# Mutations in a minibinder against the pneumococcal regulator of chromosome segregation

Target sequence: MSIEMTVSEIAEVLGLSRQAINNRVKELPEEDTDKNDKGVTVVTRSGLIKLEEIYKKTIFEDEPVSEDVKQRELMEILVDEKNAEILRLYEQLKAKDRQLSEKDEQMRIKDRQIAEKDKQLDQQQQLTLQAMKDQENLKLELDQAKEEVQSTKKGFFARLFGG

Starting binder sequence: SPKMTLKEQIAALRGYIAEHSDALRRLEALLDGPDDSPGTRREMHRLEDEAREASAKAQAVLAQ

Modelled complex:
């Protein structure tokens, strides 16, 4: 049989104010509350068991049901709560896996960019070395041309006065 | 058929709930922590499997 209790009934059993119980009941999931035939909010069996855990007090007694049956019902509720928790953590684990995979790909892209920059630097160094060699060769060619001009002038004058 | 007594069901459920809670607590601690190493990632998945196994065992008891 299902059992349901109003906020007022729960407050009376616990010796607490109606407002205190009402505030706590508003924190319960939707399945833990319902409306009775008069439209008054009631707390279902599952909600009552949760309130008994919170307040550490017995709130309701079904027909003379053994403590063992009540304990088994509590453990079923706890299993359901833990299953919901694992679903939340599973989604967090999937999100973390995706984030780490994206980070790994970005690191691979950066490693490739560094390798390409290193190659470009080596190429620039080789071009610089070749330009320095070309500059030195041009200087040598200029010096040789200057000496040939000097020698041509000397030979010309030697033929005019030598004989 | 050979079914567990109610007291045996309670004892088994208490044990599986404890295993489940412990695995989830450890998993959450690793998820909140800074360590992204492959070893830690493997441990996270192992803890998830452990929690799922404990839940499956608890559900089998509840199905009786």
């Amino acid at each position: 049989m299902s059992i349901e209790m109003t906020v007022s009934e729960i407050a009376e059993v616990l010796g607490l104010s109606r407002q205190a119980i009402n505030n706590r009941v508003k924190e319960l999931p939707e399945e833990d509350t319902d409306k009775n035939d008069k439209g008054v909010t009631v707390v279902t069996r599952s909600g009552l068991i949760k309130l008994e855990e919170i307040y550490k007090k017995t709130i309701f007694e079904d027909e003379p049901v053994s403590e063992d049956v009540k304990q088994r019902e509590l453990m079923e509720i706890l299993v359901d709560e833990k299953n919901a928790e694992i679903l939340r953590l599973y989604e967090q684990l999937k999100a973390k896996d995706r984030q780490l995979s994206e980070k790994d790909e970005q690191m691979r892209i950066k490693d490739r960019q560094i390798a390409e920059k290193d190659k470009q630097l080596d190429q620039q160094q080789q071009l610089t070395l070749q330009a320095m060699k070309d500059q030195e060769n041009l200087k040598l060619e200029l010096d040789q041309a200057k000496e040939e001009v000097q020698s041509t002038k000397k030979g010309f004058f030697a033929r005019l006065f030598g004989g | 058929s050979p079914k567990m007594t109610l007291k045996e069901q309670i004892a088994a459920l208490r044990g599986y709930i404890a295993e489940h809670s412990d695995a989830l607590r450890r998993l959450e601690a690793l998820l909140d922590g800074p360590d992204d190493s492959p070893g830690t990632r493997r441990e996270m998945h192992r803890l998830e499997d452990e929690a799922r196994e404990a839940s499956a065992k608890a559900q089998a008891v509840l199905a009786q």

The target was the regulator of chromosome segregation from Streptococcus pneumoniae serotype 2, possibly a single domain of it. The site lay mainly along a helical stretch from Asp68 to Leu100, where hydrophobic side chains are interspersed with charged and polar ones. The binder had 64 residues, forming two helices joined by a loop. All structures and binding effects described here were predicted computationally, and none was measured.

Each step mutated the best design so far, called the reference. The first reference was the starting design, which could not be placed on the target with confidence.

## Asp36Asn

Asp36Asn, in the binder's loop, gave a poorer predicted binder. The mutation removed a negative charge while keeping the side chain's size. Neither version had a reliable binding mode, so no contact explained the result.

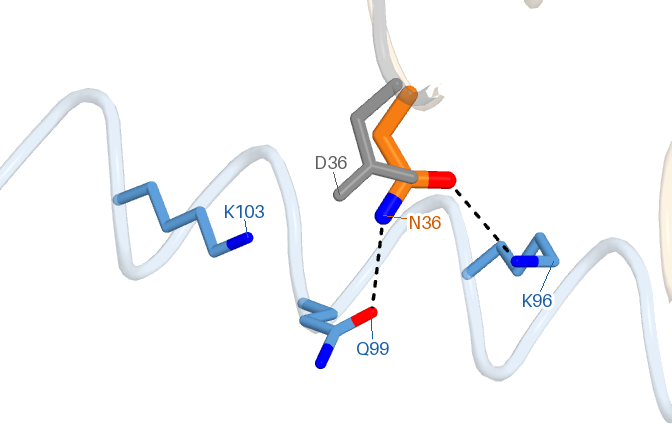
Asp36Asn near target Lys96, Gln99 and Lys103, with the old binder overlaid on the new pose (old side chain gray, new one orange, target residues blue). The close-ups each come from a single predicted structure, whose polar contacts are dashed; only those that persist from model to model count as bonds in the text.

## Arg41Lys/Leu62Lys

Arg41Lys/Leu62Lys came out behind in the prediction. In the binder's second helix, it exchanged one basic residue for another and replaced a hydrophobic side chain with a charged one. Placement on the target remained uncertain.

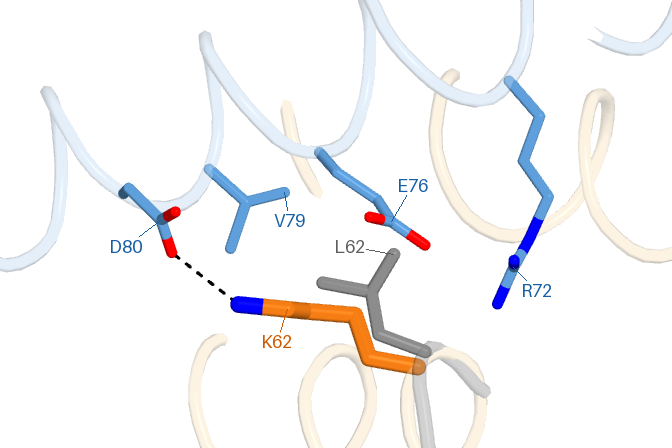
Leu62Lys with target Arg72, Glu76, Val79 and Asp80.

## Leu6Glu/Lys7Arg

Leu6Glu/Lys7Arg was predicted to bind worse. It introduced an acid early in the binder's first helix and kept the neighboring positive charge, without producing a dependable interface.

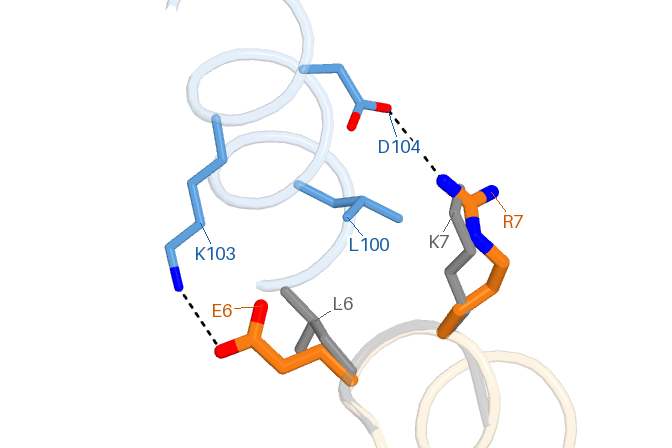
Leu6Glu/Lys7Arg with target Leu100, Lys103 and Asp104, the old binder overlaid on the new pose.

## Leu6Lys/Lys7Tyr

At the same positions, Leu6Lys/Lys7Tyr was also expected to hurt, and its binding mode was unresolved. Both pairs put a charge in place of Leu6, which may have been unfavorable, but both changed position 7 as well.

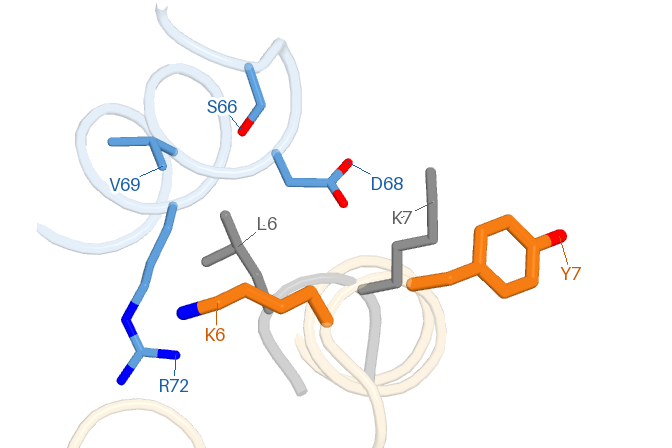
Leu6Lys/Lys7Tyr with target Ser66, Asp68, Val69 and Arg72.

## Ile10Tyr

Ile10Tyr was a poorer predicted binder. A larger aromatic side chain replaced a branched aliphatic one in the first helix, but there were no trustworthy contacts to account for the decline.

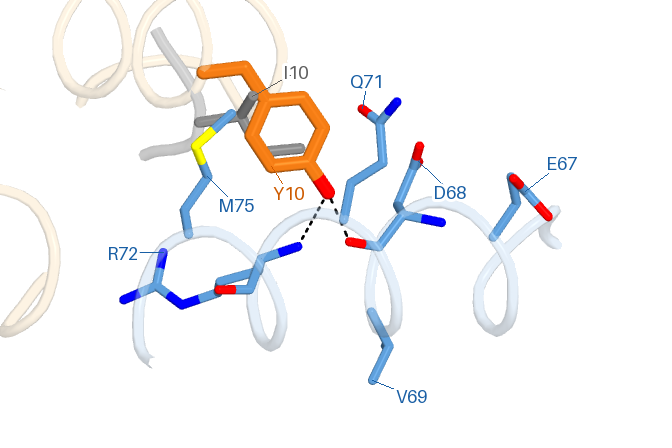
Ile10Tyr with target Glu67, Asp68, Val69, Gln71, Arg72 and Met75.

## Ile10Asn/Ser55Val/Leu62His

The prediction put Ile10Asn/Ser55Val/Leu62His behind the reference. Each binder helix traded a hydrophobic residue for a more polar one, and position 55 lost its hydroxyl. The complex stayed poorly defined, and the effects could not be separated.

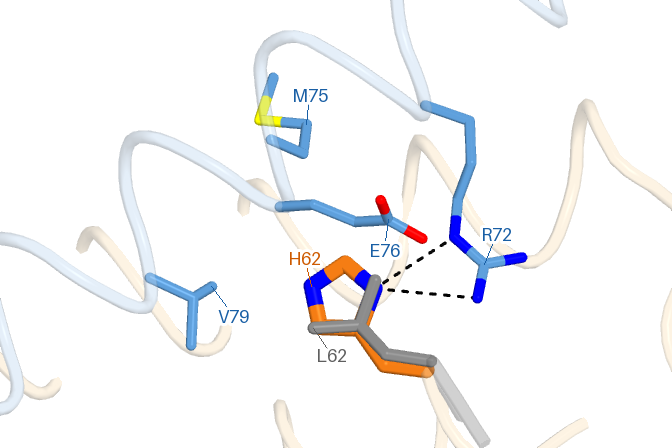
Leu62His with target Arg72, Met75, Glu76 and Val79.

## Leu24Tyr

Leu24Tyr left predicted binding about unchanged. An aromatic ring at this position in the first helix did not settle the binder onto the target, and the starting design remained the reference.

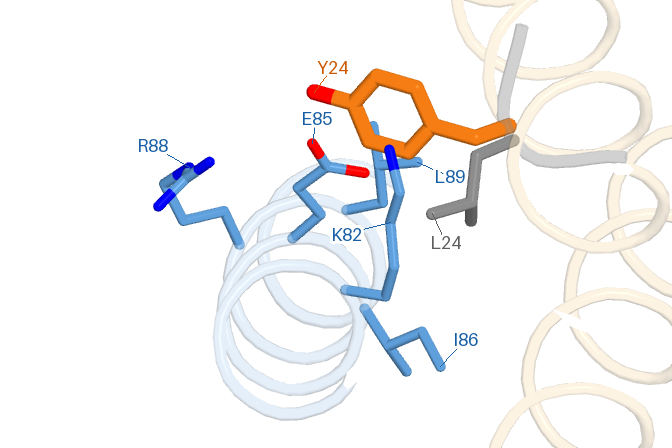
Leu24Tyr with target Lys82, Glu85, Ile86, Arg88 and Leu89.

## Glu48Trp

Glu48Trp, in the second helix, was predicted to bind better and became the reference. The binder now adopted a defined position. Its Trp48 lay against target Ile86, Tyr90 and Leu93 and formed a hydrogen bond to the Ile86 backbone. This hydrophobic patch probably suited an indole better than a carboxylate, which is costly to remove from water.

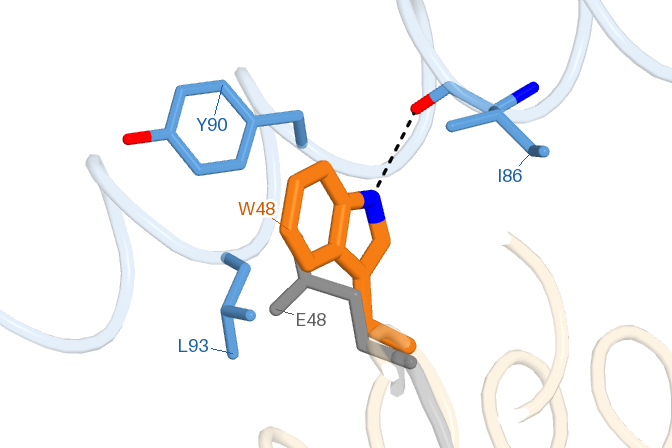
Glu48Trp with target Ile86, Tyr90 and Leu93.

## Thr5Ser/Asp36Thr/His45Tyr

Thr5Ser/Asp36Thr/His45Tyr was expected to hurt and was discarded. Binder position 5 made no persistent target contact in either form. In the second helix, Tyr45 preserved the histidine's contact with target Leu93 and its hydrogen bond to Asp97.

In the loop, Thr36 still touched target Leu100 but lacked the aspartate's salt bridges to Lys96 and Lys103. Binder Arg41 also shifted from target Asp97 and Leu100 toward Leu93 and Lys96. The lost charge pairing was a plausible cause, although this step did not isolate it.

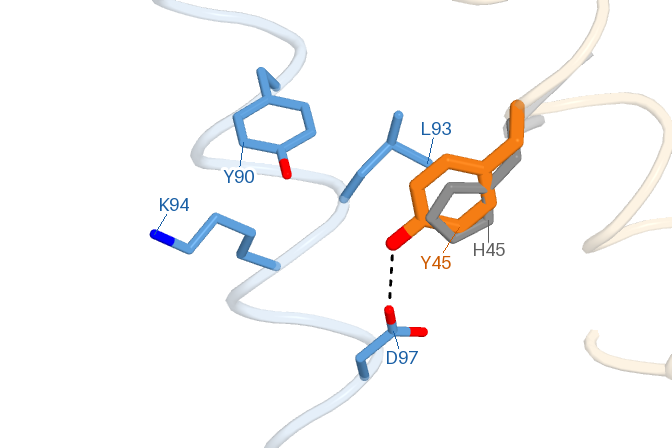
His45Tyr with target Tyr90, Leu93, Lys94 and Asp97.

## Thr5Ser/Trp48Met

Thr5Ser/Trp48Met came out ahead in the prediction, and both mutations were carried forward. Ser5 again had no lasting contact with the target. Met48 gave up the tryptophan's interactions with target Ile86, kept Tyr90 and Leu93, and reached Leu89, while binder Arg52 came to rest against Tyr90. A slimmer, flexible hydrophobic side chain may have fitted the patch more easily, though a contribution from Ser5 could not be excluded.

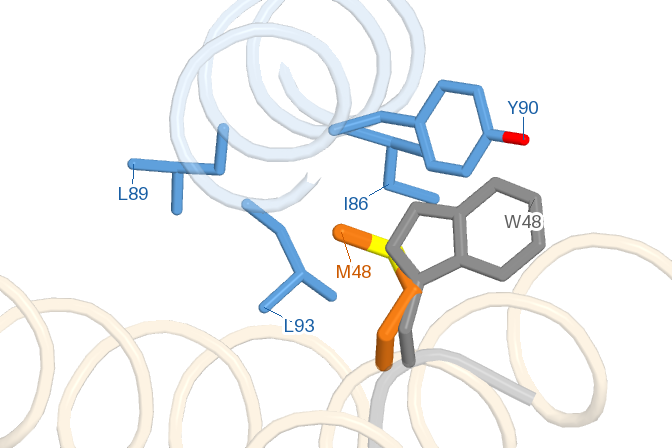
Trp48Met with target Ile86, Leu89, Tyr90 and Leu93.

## Arg14Trp/Leu31Asn

Arg14Trp/Leu31Asn, both in the first helix, made a poorer predicted binder and was not kept. Trp14 retained contact with target Met75 and added Pro29 and Lys50, while binder Lys7 left target Asp68 for Ile49, Glu52 and Phe60. Asn31 exchanged the leucine's packing against target Gln92 and Leu93 for hydrogen bonding to Lys96. The new interactions apparently did not compensate for those lost along the target helix.

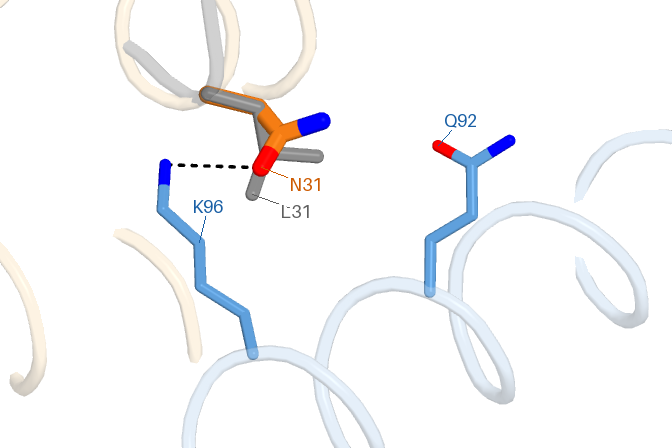
Leu31Asn with target Gln92 and Lys96, the old binder overlaid on the new pose.

## Leu31Arg

Leu31Arg alone was predicted to bind far worse. Leucine had rested on target Gln92 and Leu93, whereas the arginine variant could no longer be placed reliably. A long, positively charged side chain probably suited neither this packing role nor the nearby target Lys96. Together with the asparagine variant, this suggested a need for hydrophobic character at position 31.

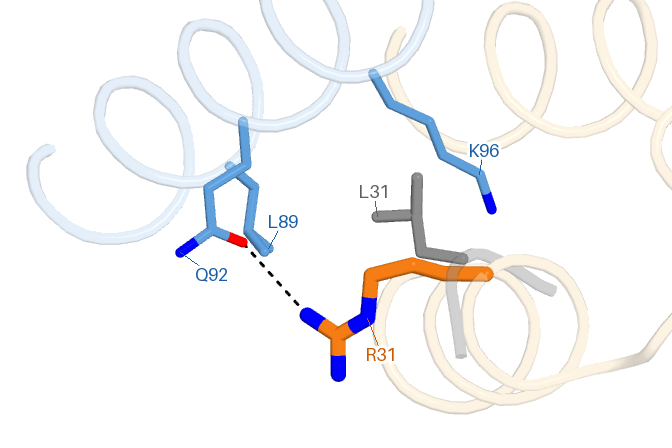
Leu31Arg with target Leu89, Gln92 and Lys96, the old binder overlaid on the new pose.

## His20Tyr/Met44Val

His20Tyr/Met44Val fell behind the reference in the prediction. In the first helix, Tyr20 still lay against target Lys82 and Ile86 but lost the histidine's hydrogen bond to the Lys82 backbone. In the second, the shorter Val44 reached target Leu93 but no longer Lys96. Hydrogen bonds formed elsewhere, but the losses, which included the salt bridge from binder Lys7 to target Asp68, seemed to outweigh them.

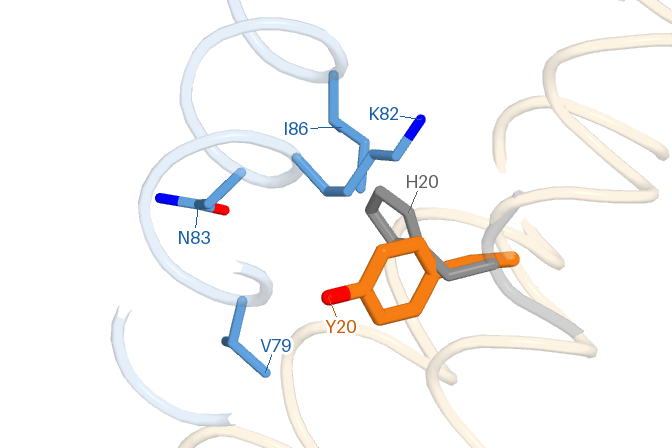
His20Tyr with target Val79, Lys82, Asn83 and Ile86.

## Met44Val/Gln59Asn

Met44Val/Gln59Asn was a far poorer predicted binder. In the reference, Met44 had contacted target Leu93 and Lys96, and Gln59 had only grazed Val79, Asp80 and Asn83. Shortening both second-helix side chains left no credible binding mode. Met44Val appeared in two unfavorable steps, suggesting that methionine's reach or greater helix propensity mattered, but it was never tested alone.

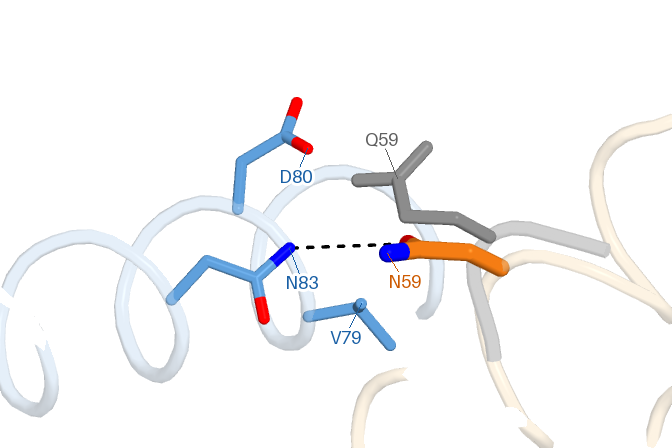
Gln59Asn with target Val79, Asp80 and Asn83.

## His20Gln/Leu24Ala/Met48Val

His20Gln/Leu24Ala/Met48Val was expected to help and became the reference. Gln20 stayed against target Lys82, left Ile86, and hydrogen-bonded to the backbone of Val79 instead of Lys82. Ala24 kept target Ile86 but lost Glu85 and Leu89, and Val48 retained only Tyr90.

Elsewhere, binder Leu31 gained target Leu89 and binder Gln59 formed a hydrogen bond to target Asp80, while salt bridges to target Arg88 and Lys103 disappeared. Smaller side chains may have let the helices seat differently, but the contacts did not clearly explain the gain or single out one mutation.

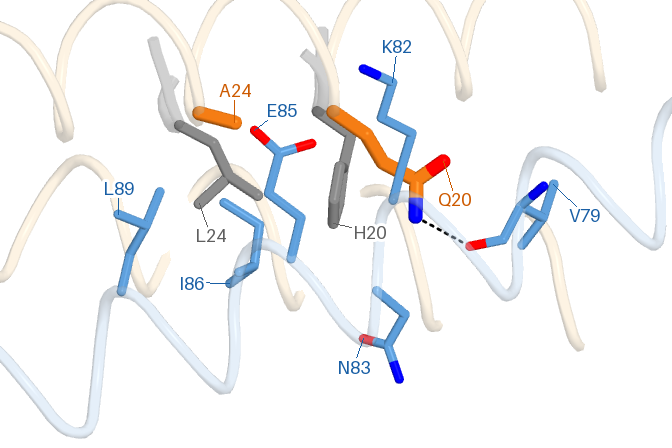
His20Gln/Leu24Ala with target Val79, Lys82, Asn83, Glu85, Ile86 and Leu89.

## Val48Leu

Val48Leu came out about level in the prediction, so valine was retained. Both side chains touched only target Tyr90. Binder Gln20 moved its hydrogen bond to the target Lys82 backbone and gained contact with Ile86 as binder Ala24 lost it. Position 48 appeared to accept either aliphatic residue.

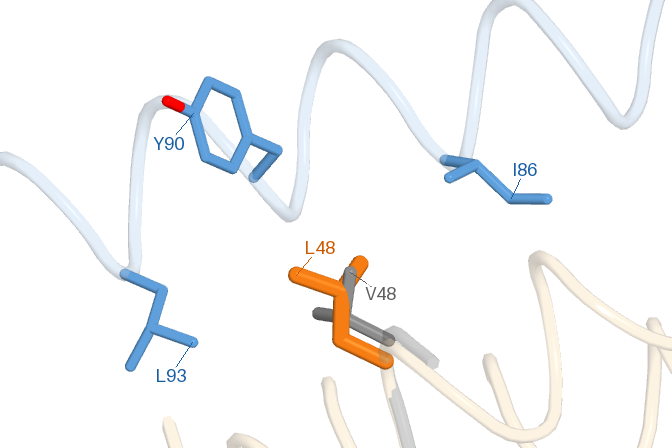
Val48Leu with target Ile86, Tyr90 and Leu93.

## Thr5Ser/His20Gln/Leu24Ala/Glu48Val

The best design overall carried these four mutations relative to the start. It was predicted to bind far better than the starting design, with moderate confidence in the modelled interface.

Final binder sequence: SPKMSLKEQIAALRGYIAEQSDAARRLEALLDGPDDSPGTRREMHRLVDEAREASAKAQAVLAQ

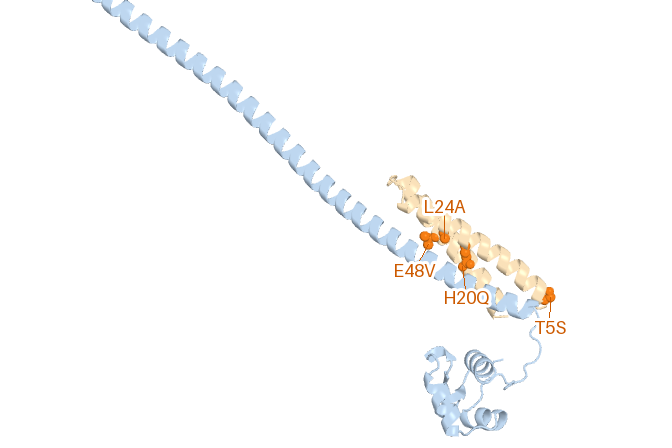
The whole final complex, with the target pale blue, the binder pale orange and side chains that differ from the start as orange spheres.

The predictions favored a binder that covered the hydrophobic face of the target helix, especially Ile86, Leu89, Tyr90 and Leu93. The clearest evidence supported a hydrophobic residue at binder position 48, which did not need to be large, and leucine at position 31. Binder Ala24, Leu27, Met44 and Ala51 completed this patch. Farther along, binder Ile10, Leu13 and Ile17 met target Met75, and binder Ala58 and Leu62 met target Val79, although most of these were not tested individually.

Polar partners accompanied this packing in the model: binder Lys7 with target Asp68, Gln20 with the Val79 backbone, Ser55 with Asn83, Gln59 with Asp80, and Arg41 and His45 with Asp97. The predictions argued against glutamate at binder position 48, arginine at 31, tyrosine at 10 and removal of the charge at 36. With less certainty, because other mutations accompanied them, they also disfavored shortening Met44 and placing polar residues at positions 6, 10, 31 and 62.